# Fitting an antibody to a basic site on a DUF309 protein

A lysine projects from a helix of the target, a DUF309 domain-containing protein from Chloroflexota, into the loops of an antibody Fv. Arginines, histidines and nonpolar side chains surround it. Every structure and binding change described here comes from computation, with no experimental check.

Target: MPPHAVDGIRLFNAGQYWRAHEALEAAWREEPGAVRDLYRGILQAGVVYLHIERGNLPGALKVYHRCRRWLALYPDVCRGVDVAKLRLDLDHAVEEARRLGVNGIGEFDRALFKPVEVR

Starting antibody: VH: EVQLVQSGAEVKKPGESLKISCKGSGYTFTDYEIGWVRQMPGKGLEWMGDIYPSESLGTYSEKFKVQVTISADKSISTAYLQWSSLKASDTAMYYCARQLEDFDSPADLGFDYWGQGTLVTVSS VL: DIVMTQTPLSLSVTPGQPASISCRSSQSLDDDLGLHTFHWYLQKPGQSPQLLIYKVSNRASGVPDRFSGSGSGTDFTLKISRVEAEDVGVYYCSQRDLVYTTFGQGTKVEIK

Modelled complex:
């Protein structure tokens, strides 16, 4: 993986989703090949969590829809990233955010924000 | 071409119900929020709320949340603004507008396409 | 609610002269997470509003470069370097703070 992608995943796993977004955007911008949108998918997963943290359920759901389209392009493991796990973790967090709704999202359990696994 | 086409002008009496519509075309309707904006005669713009059609998720300004219902039918690419009991103070022009999204970041880019407006007149 | 206050509320401008519109928010719109955004709209006579400037300083598609926006914190400015007859209308600022949008009260621009 390129350095910006490694750094972005490290920041993601530290819960620093805005900083992770910046690093993964750089990886996305520098990547000429088909794996480019894997980095977009990972950065958007962090943006989903960021919107949930800030109580913006409409924003979280809009980015989730985009994120799932990008992540669907890749196999279960891609460039060492466990994409299958990322898809499942993201789906679980979003389902809980939907259940809580706009008025209940302030009660969201941040433990549902799981790390990206690299093999 | 992106278009938002609203239902025609309405003349109503206080206490009547009303549902006005906004049909989107030329884009993937479920990818964008639709906002509703009121403009009272001779007055400025007031945001009423948004609908995200893919999730049937409405958000409301505090001023309007008990006065109107915002909804969508994604099968016909149409958003709705609805009153159960109109008041004379509801006399206004009502616009729908599409919230532009940045596909590469979380930032909103403003309302980029607007419907032509629906004039609602409520009088005794 | 975040209140957006525009000044002036009305401008009468000689064609070819500059114009400047200020918008002040009741709270800072600075946000490292990009969740507070600021925009300008123009409503020409008899028309629906149109997006003019998004995210403080970015011109919407088709907007001439004589329009510019600037600002941060609580203070934002729209400038028209040379007003033309087609620029007549009411200008609105707006903000969005994750969930809620509010508009300024509008500034009517007319030609002398």
């Amino acid at each position: 993986m390129p350095p910006h992608a490694v750094d972005g995943i490290r920041l993601f796993n530290a819960g620093q989703y805005w900083r992770a977004h910046e690093a993964l955007e750089a990886a996305w911008r520098e990547e000429p090949g088909a794996v480019r949108d894997l980095y977009r998918g990972i950065l958007q997963a962090g943006v989903v969590y960021l919107h949930i943290e800030r109580g913006n359920l409409p924003g979280a759901l809009k980015v989730y829809h985009r994120c799932r389209r990008w992540l669907a392009l890749y196999p279960d493991v891609c460039r060492g990233v466990d994409v299958a796990k990322l898809r499942l973790d993201l789906d679980h967090a979003v389902e809980e955010a939907r259940r809580l709704g706009v008025n209940g999202i302030g009660e969201f359990d941040r433990a549902l924000f799981k790390p990206v696994e690299v093999r | 071409e992106v278009q938002l086409v609203q239902s025609g002008a309405e003349v109503k009496k206080p206490g009547e119900s009303l549902k006005i519509s906004c049909k989107g075309s030329g884009y993937t309707f479920t990818d964008y929020e639709i906002g509703w904006v009121r403009q009272m005669p001779g007055k400025g713009l007031e945001w009423m709320g948004d609908i995200y059609p893919s999730e049937s998720l409405g958000t409301y300004s505090e001023k309007f949340k008990v006065q109107v219902t915002i909804s969508a039918d994604k099968s016909i690419s149409t958003a709705y603004l609805q009153w159960s009991s109109l008041k004379a103070s509801d006399t206004a022009m009502y616009y729908c507008a599409r919230q532009l999204e940045d596909f590469d970041s979380p930032a909103d880019l403003g309302f980029d396409y607007w419907g032509q407006g629906t004039l609602v007149t409520v009088s005794s | 609610d975040i209140v957006m206050t525009q000044t002036p509320l009305s401008l009468s401008v000689t064609p070819g002269q500059p114009a400047s519109i200020s918008c002040r928010s009741s709270q800072s719109l600075d946000d490292d997470l990009g969740l507070h955004t600021f925009h300008w709209y123009l409503q020409k006579p008899g028309q629906s509003p149109q997006l003019l400037i998004y995210k403080v300083s970015n011109r919407a598609s088709g907007v001439p470069d004589r329009f510019s926006g600037s600002g941060s914190g609580t203070d934002f400015t729209l400038k028209i370097s040379r007003v033309e007859a087609e620029d007549v209308g009411v200008y609105y600022c707006s903000q969005r703070d994750l969930v809620y949008t509010t508009f300024g009260q509008g500034t009517k621009v007319e030609i002398k």

H: and L: mark the antibody's heavy and light chains, while target residues, such as that lysine, Lys62, have no prefix. Numbering runs sequentially along each chain.

## 1. H:L57V

In CDR-H2, H:Leu57 rests against the target's Leu57, Pro58 and Val102. What happens when it shrinks to valine?

The result is a predicted gain, and this mutant becomes the baseline. Valine trades Val102 for Leu61, so its compact branch may fit this nonpolar patch better.

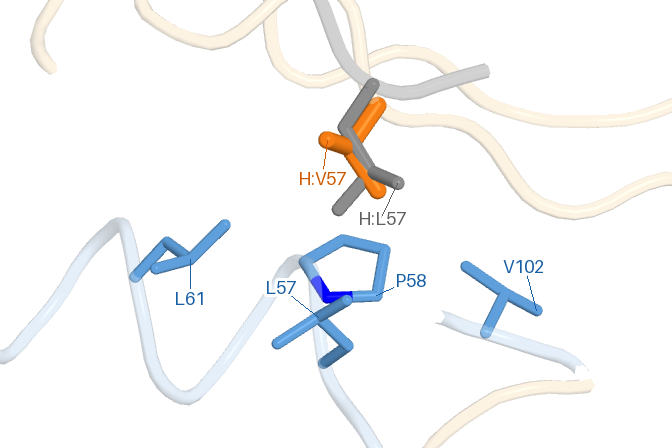
H:L57V, with the old side chain gray, the new one orange, and target Leu57, Pro58, Leu61 and Val102 blue. Only one of the repeated predictions is pictured each time, with dashes for its possible hydrogen bonds; some don't hold up in repeat predictions, and the text doesn't count them.

## 2. H:E55Y

H:Glu55 lies against Leu61, hydrogen-bonds to His65 and forms a salt bridge with Arg98. Can tyrosine take its place?

It is expected to hurt badly. The ring only grazes Tyr64 and His65, and the antibody shifts, pulling H:Val57 off Leu57 and Pro58. The carboxylate probably anchors this loop.

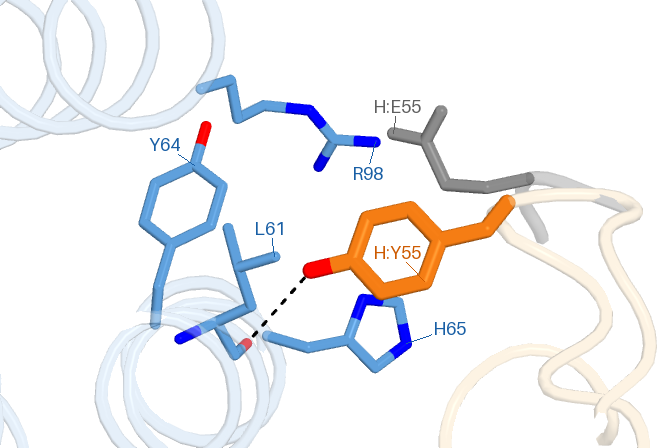
H:E55Y near Leu61, Tyr64, His65 and Arg98, with the old binder overlaid on the new pose.

## 3. H:Y52Q and L:L33W

H:Tyr52 covers Leu61, Lys62 and His65, while L:Leu33 touches Trp18. What if the first loses a ring and the second acquires one?

A large predicted loss follows. In a shifted pose, tryptophan spans Trp18, Leu50, His51 and Arg54, but glutamine keeps only His65. Lost heavy-chain packing may outweigh the additions, though neither mutation is tested alone.

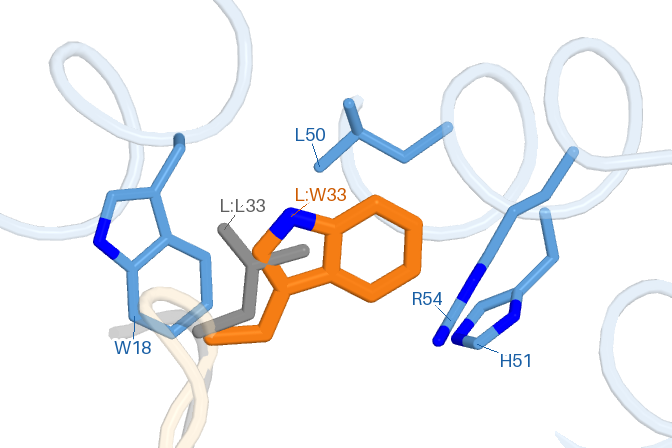
L:L33W near Trp18, Leu50, His51 and Arg54, with the old binder overlaid on the new pose.

## 4. H:Y52L and H:F103T

H:Phe103, in CDR-H3, leans on Arg66. How does the antibody fare with smaller residues both there and in H:Tyr52's seat on Leu61, Lys62 and His65?

The pair is expected to hurt greatly. Leucine retains only Lys62, and threonine makes a backbone hydrogen bond with Gln44. Leucine may lack the breadth to cover this helix face, but the two effects are not separated.

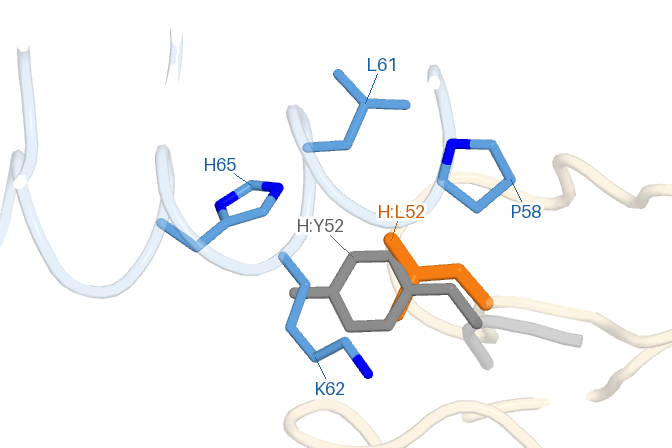
H:Y52L beside Pro58, Leu61, Lys62 and His65.

## 5. H:D31E

H:Asp31, in CDR-H1, forms a salt bridge with Arg69. Does a longer acid make a difference?

Predicted binding is essentially unchanged, and the baseline stays. Glutamate merely brushes Lys62, Arg66 and Arg69, suggesting that nearby negative charge serves about as well as that particular bridge.

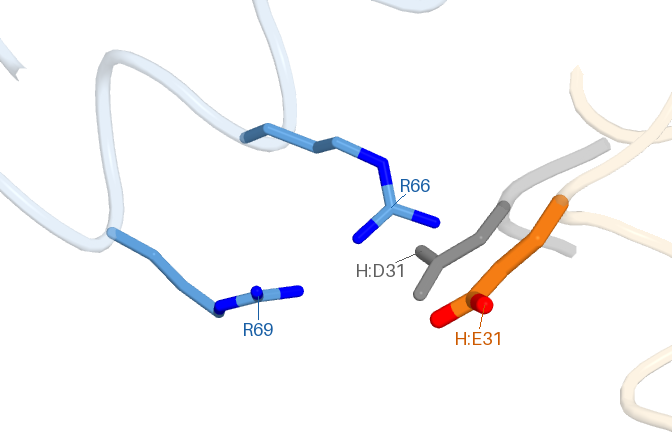
H:D31E beside Arg66 and Arg69.

## 6. H:D104T and H:S105V

H:Asp104 has a backbone hydrogen bond with His21, which H:Ser105 skims. How do two beta-branched residues do here?

They bring a large predicted loss. Threonine meets Trp28, valine still skims His21, and the pose moves, loosening CDR-H2 from Leu57 and Leu61. The missing charge or a more constrained loop could be responsible.

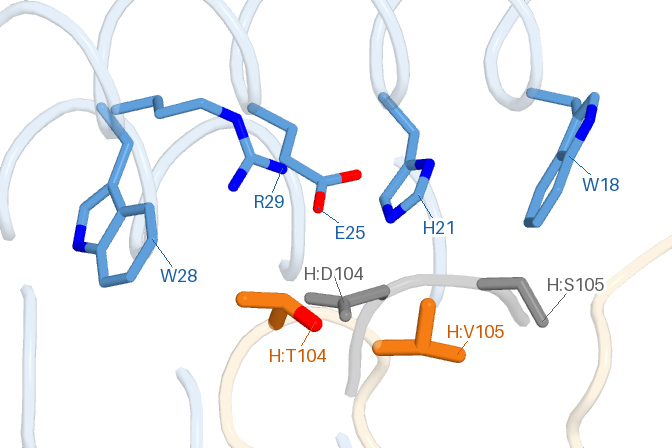
H:D104T and H:S105V among Trp18, His21, Glu25, Trp28 and Arg29.

## 7. H:D104E

What if H:Asp104, with its backbone bond to His21, lengthens but stays acidic?

The prediction is about level, so aspartate remains. Glutamate keeps the bond, touches Trp28 and forms a salt bridge with Arg40. The cost of ordering a longer side chain may cancel these additions.

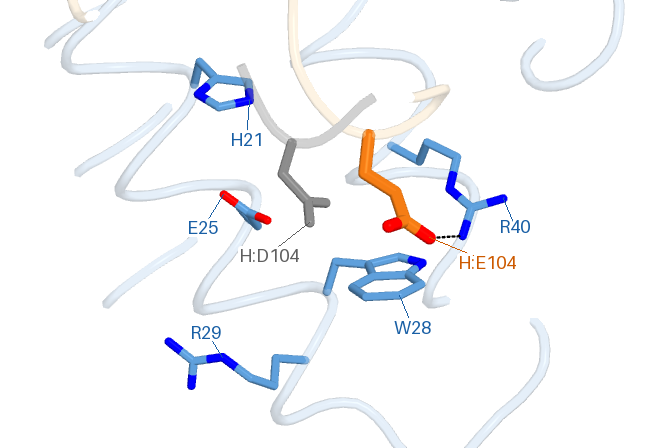
H:D104E among His21, Glu25, Trp28, Arg29 and Arg40.

## 8. H:D31Y

Arginine can pair with an acid or stack on a ring. Would Arg69 accept tyrosine in place of its salt bridge to H:Asp31?

The predicted loss is large. Tyrosine does lie against Arg69, with a backbone hydrogen bond, but the antibody shifts and gives up CDR-H2 contacts with Leu57, Pro58 and Leu61. Since glutamate is tolerated, bulk or lost charge is the likely cause.

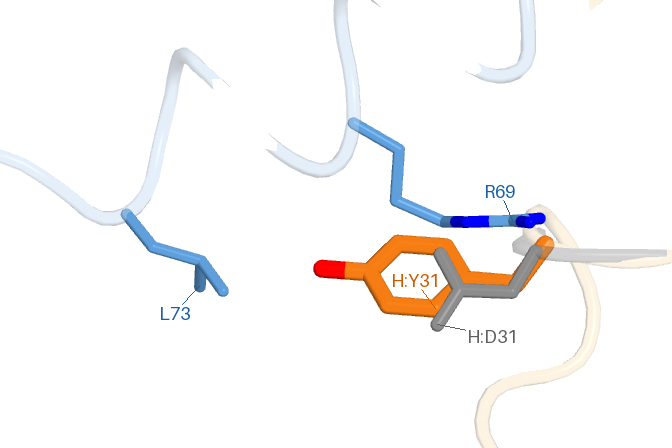
H:D31Y near Arg69 and Leu73, with the old binder overlaid on the new pose.

## 9. H:Y52F, H:F103L, H:S105L and L:L98F

H:Tyr52 covers Leu61, Lys62 and His65, H:Phe103 meets Arg66, and H:Ser105 skims His21. L:Leu98 touches Arg54 and Asn56, with a backbone bond to the latter. What comes of nonpolar replacements at all four?

Together they are expected to hurt severely. Both new phenylalanines preserve their predecessors' contacts, H:Leu105 settles against His21, and H:Leu103 only brushes Gln44 and Arg66. These contacts do not explain so large a drop.

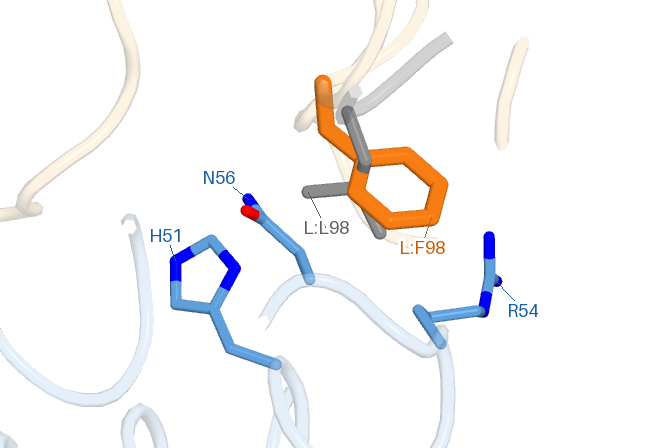
L:L98F beside His51, Arg54 and Asn56.

## 10. H:E33D

H:Glu33 lies along Lys62 and forms a salt bridge with it. Does one methylene fewer matter?

It does, with a large predicted loss. Aspartate keeps both interactions, but packing disappears between H:Glu101 and Lys62 and between L:Leu98 and Asn56. The shorter acid may draw the lysine into a less favorable position, though the contacts leave this uncertain.

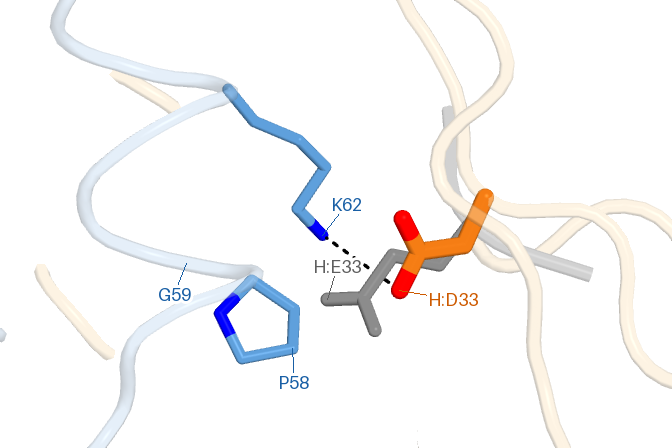
H:E33D beside Pro58, Gly59 and Lys62.

## 11. H:F103D

H:Phe103 rests on positively charged Arg66. What does an acid do there?

Little changes in predicted binding, and the baseline keeps phenylalanine. Aspartate finds no lasting partner, while L:Leu98 picks up His51. The ring appears dispensable.

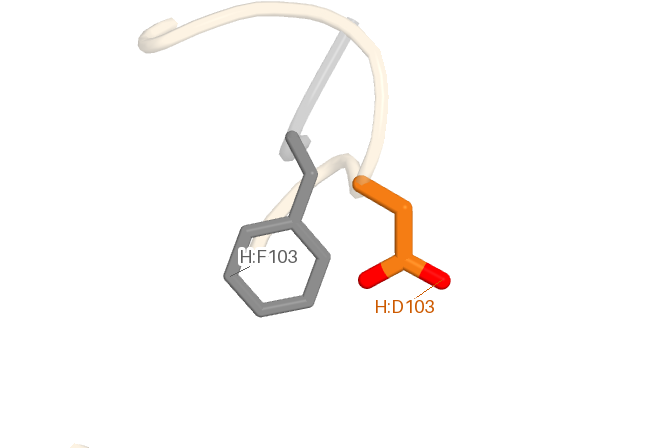
H:F103D, with the old binder overlaid on the new pose and no target residue close enough to draw.

## 12. H:S54E

H:Ser54 hardly reaches His65. How does glutamate compare?

It is expected to help and joins the baseline. The longer side chain lies against His65, and its charge probably suits the basic surroundings.

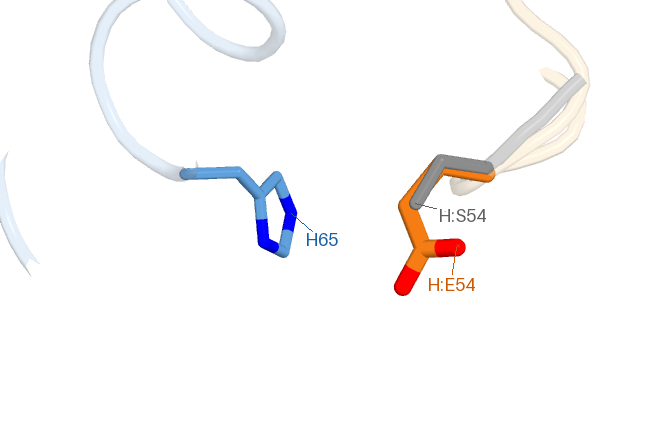
H:S54E beside His65.

## 13. H:D108E and L:L33N

H:Asp108 has no stable target contact, and L:Leu33 touches Trp18. What follows from lengthening one and making the other polar?

This mutant shows a predicted gain, and both mutations carry forward. H:Glu108 touches His51, hydrogen-bonds to Asn56 and forms a salt bridge with Lys62. L:Asn33 keeps Trp18, while L:Asp32 now pairs with Arg54. Extra reach is a plausible explanation, although either mutation could contribute.

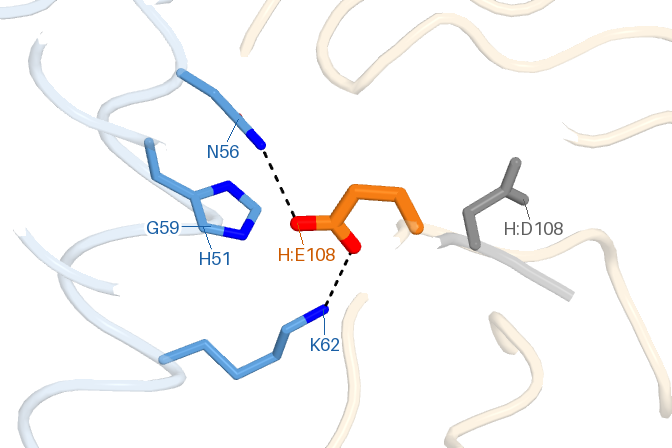
H:D108E among His51, Asn56, Gly59 and Lys62.

## 14. H:Y52R

H:Tyr52 now covers Pro58 as well as Leu61, Lys62 and His65. Can arginine's long side chain do that job?

Arginine is expected to hurt greatly. It ends up near Arg66 and Arg69 in a shifted pose, where H:Glu54 leaves His65 and H:Glu55 loses Leu61 and Arg98. Charge repulsion likely compounds the loss of the ring.

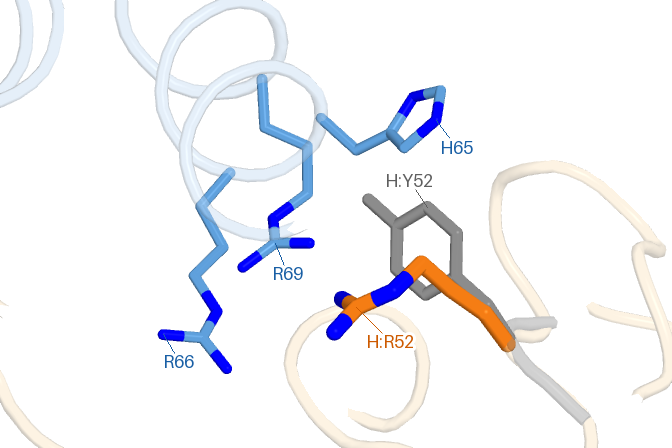
H:Y52R near His65, Arg66 and Arg69, with the old binder overlaid on the new pose.

## 15. H:E33S, H:G58A, H:F103D and L:D97Y

H:Glu33 pairs with Lys62, H:Gly58 skims Pro58 and Val102, H:Phe103 leans on Arg66, and L:Asp97 has no steady partner. What happens when all four change?

The combination gives a predicted gain and becomes the baseline. H:Ser33 hydrogen-bonds to Lys62, H:Ala58 grazes Val102, and L:Tyr97 brushes Arg54. H:Asp103 now forms salt bridges with Arg40 and Arg66, a hydrogen bond with Trp70 and a backbone bond with Gln44. That network may outweigh the approach of L:Arg96 to like-charged Lys62. Still, H:F103D alone is neutral on an earlier baseline, so no single mutation can take the credit.

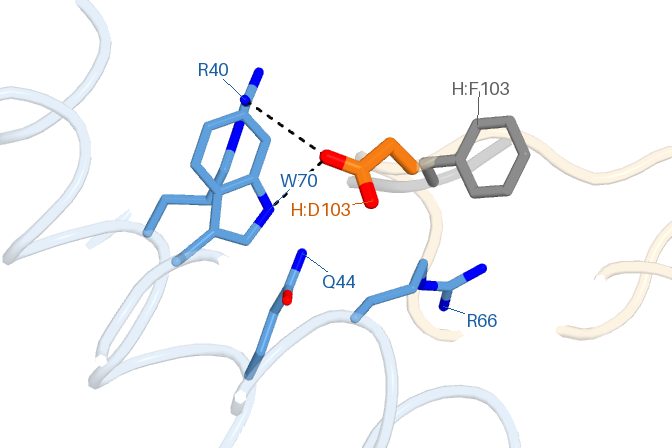
H:F103D among Arg40, Gln44, Arg66 and Trp70.

## What the target wants

Mutant 15 is the best design overall, with a confidently modelled interface and a large predicted gain over the start. It carries H:E33S, H:S54E, H:L57V, H:G58A, H:F103D, H:D108E, L:L33N and L:D97Y.

Final antibody: VH: EVQLVQSGAEVKKPGESLKISCKGSGYTFTDYSIGWVRQMPGKGLEWMGDIYPEESVATYSEKFKVQVTISADKSISTAYLQWSSLKASDTAMYYCARQLEDDDSPAELGFDYWGQGTLVTVSS VL: DIVMTQTPLSLSVTPGQPASISCRSSQSLDDDNGLHTFHWYLQKPGQSPQLLIYKVSNRASGVPDRFSGSGSGTDFTLKISRVEAEDVGVYYCSQRYLVYTTFGQGTKVEIK

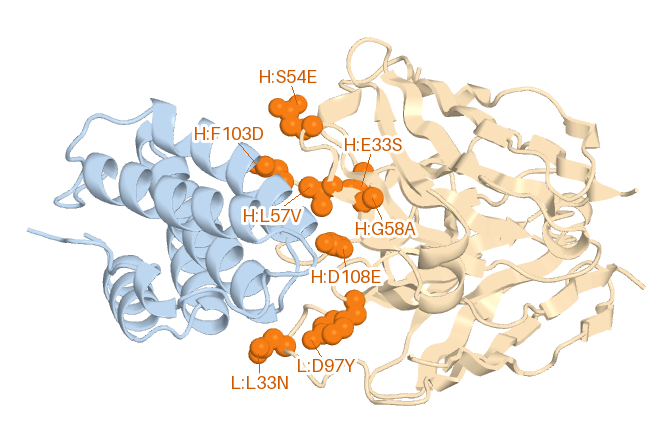
The final complex, with the target pale blue, the binder pale orange and side chains that differ from the start as orange spheres.

The predictions favor a snug CDR-H2, with tyrosine at H:52 across Leu61, Lys62 and His65, and compact valine at H:57 against Leu57 and Pro58. Around these they favor acids: H:31 near Arg69, H:54 at His65, H:55 at Arg98, and H:101, H:103 and H:104 facing the basic group of Lys62, Arg66 and Arg40. In combination with other mutations, glutamate at H:108 reaches Asn56 and serine at H:33 suffices for Lys62. H:Pro106 and CDR-L1 cover Trp18.

The predictions disfavor tyrosine in place of the acids at H:31 or H:55, aspartate at H:33, and arginine at H:52. Every mutant that replaces H:Tyr52 or pulls CDR-H2 off its nonpolar patch is expected to hurt, whatever contacts it adds elsewhere.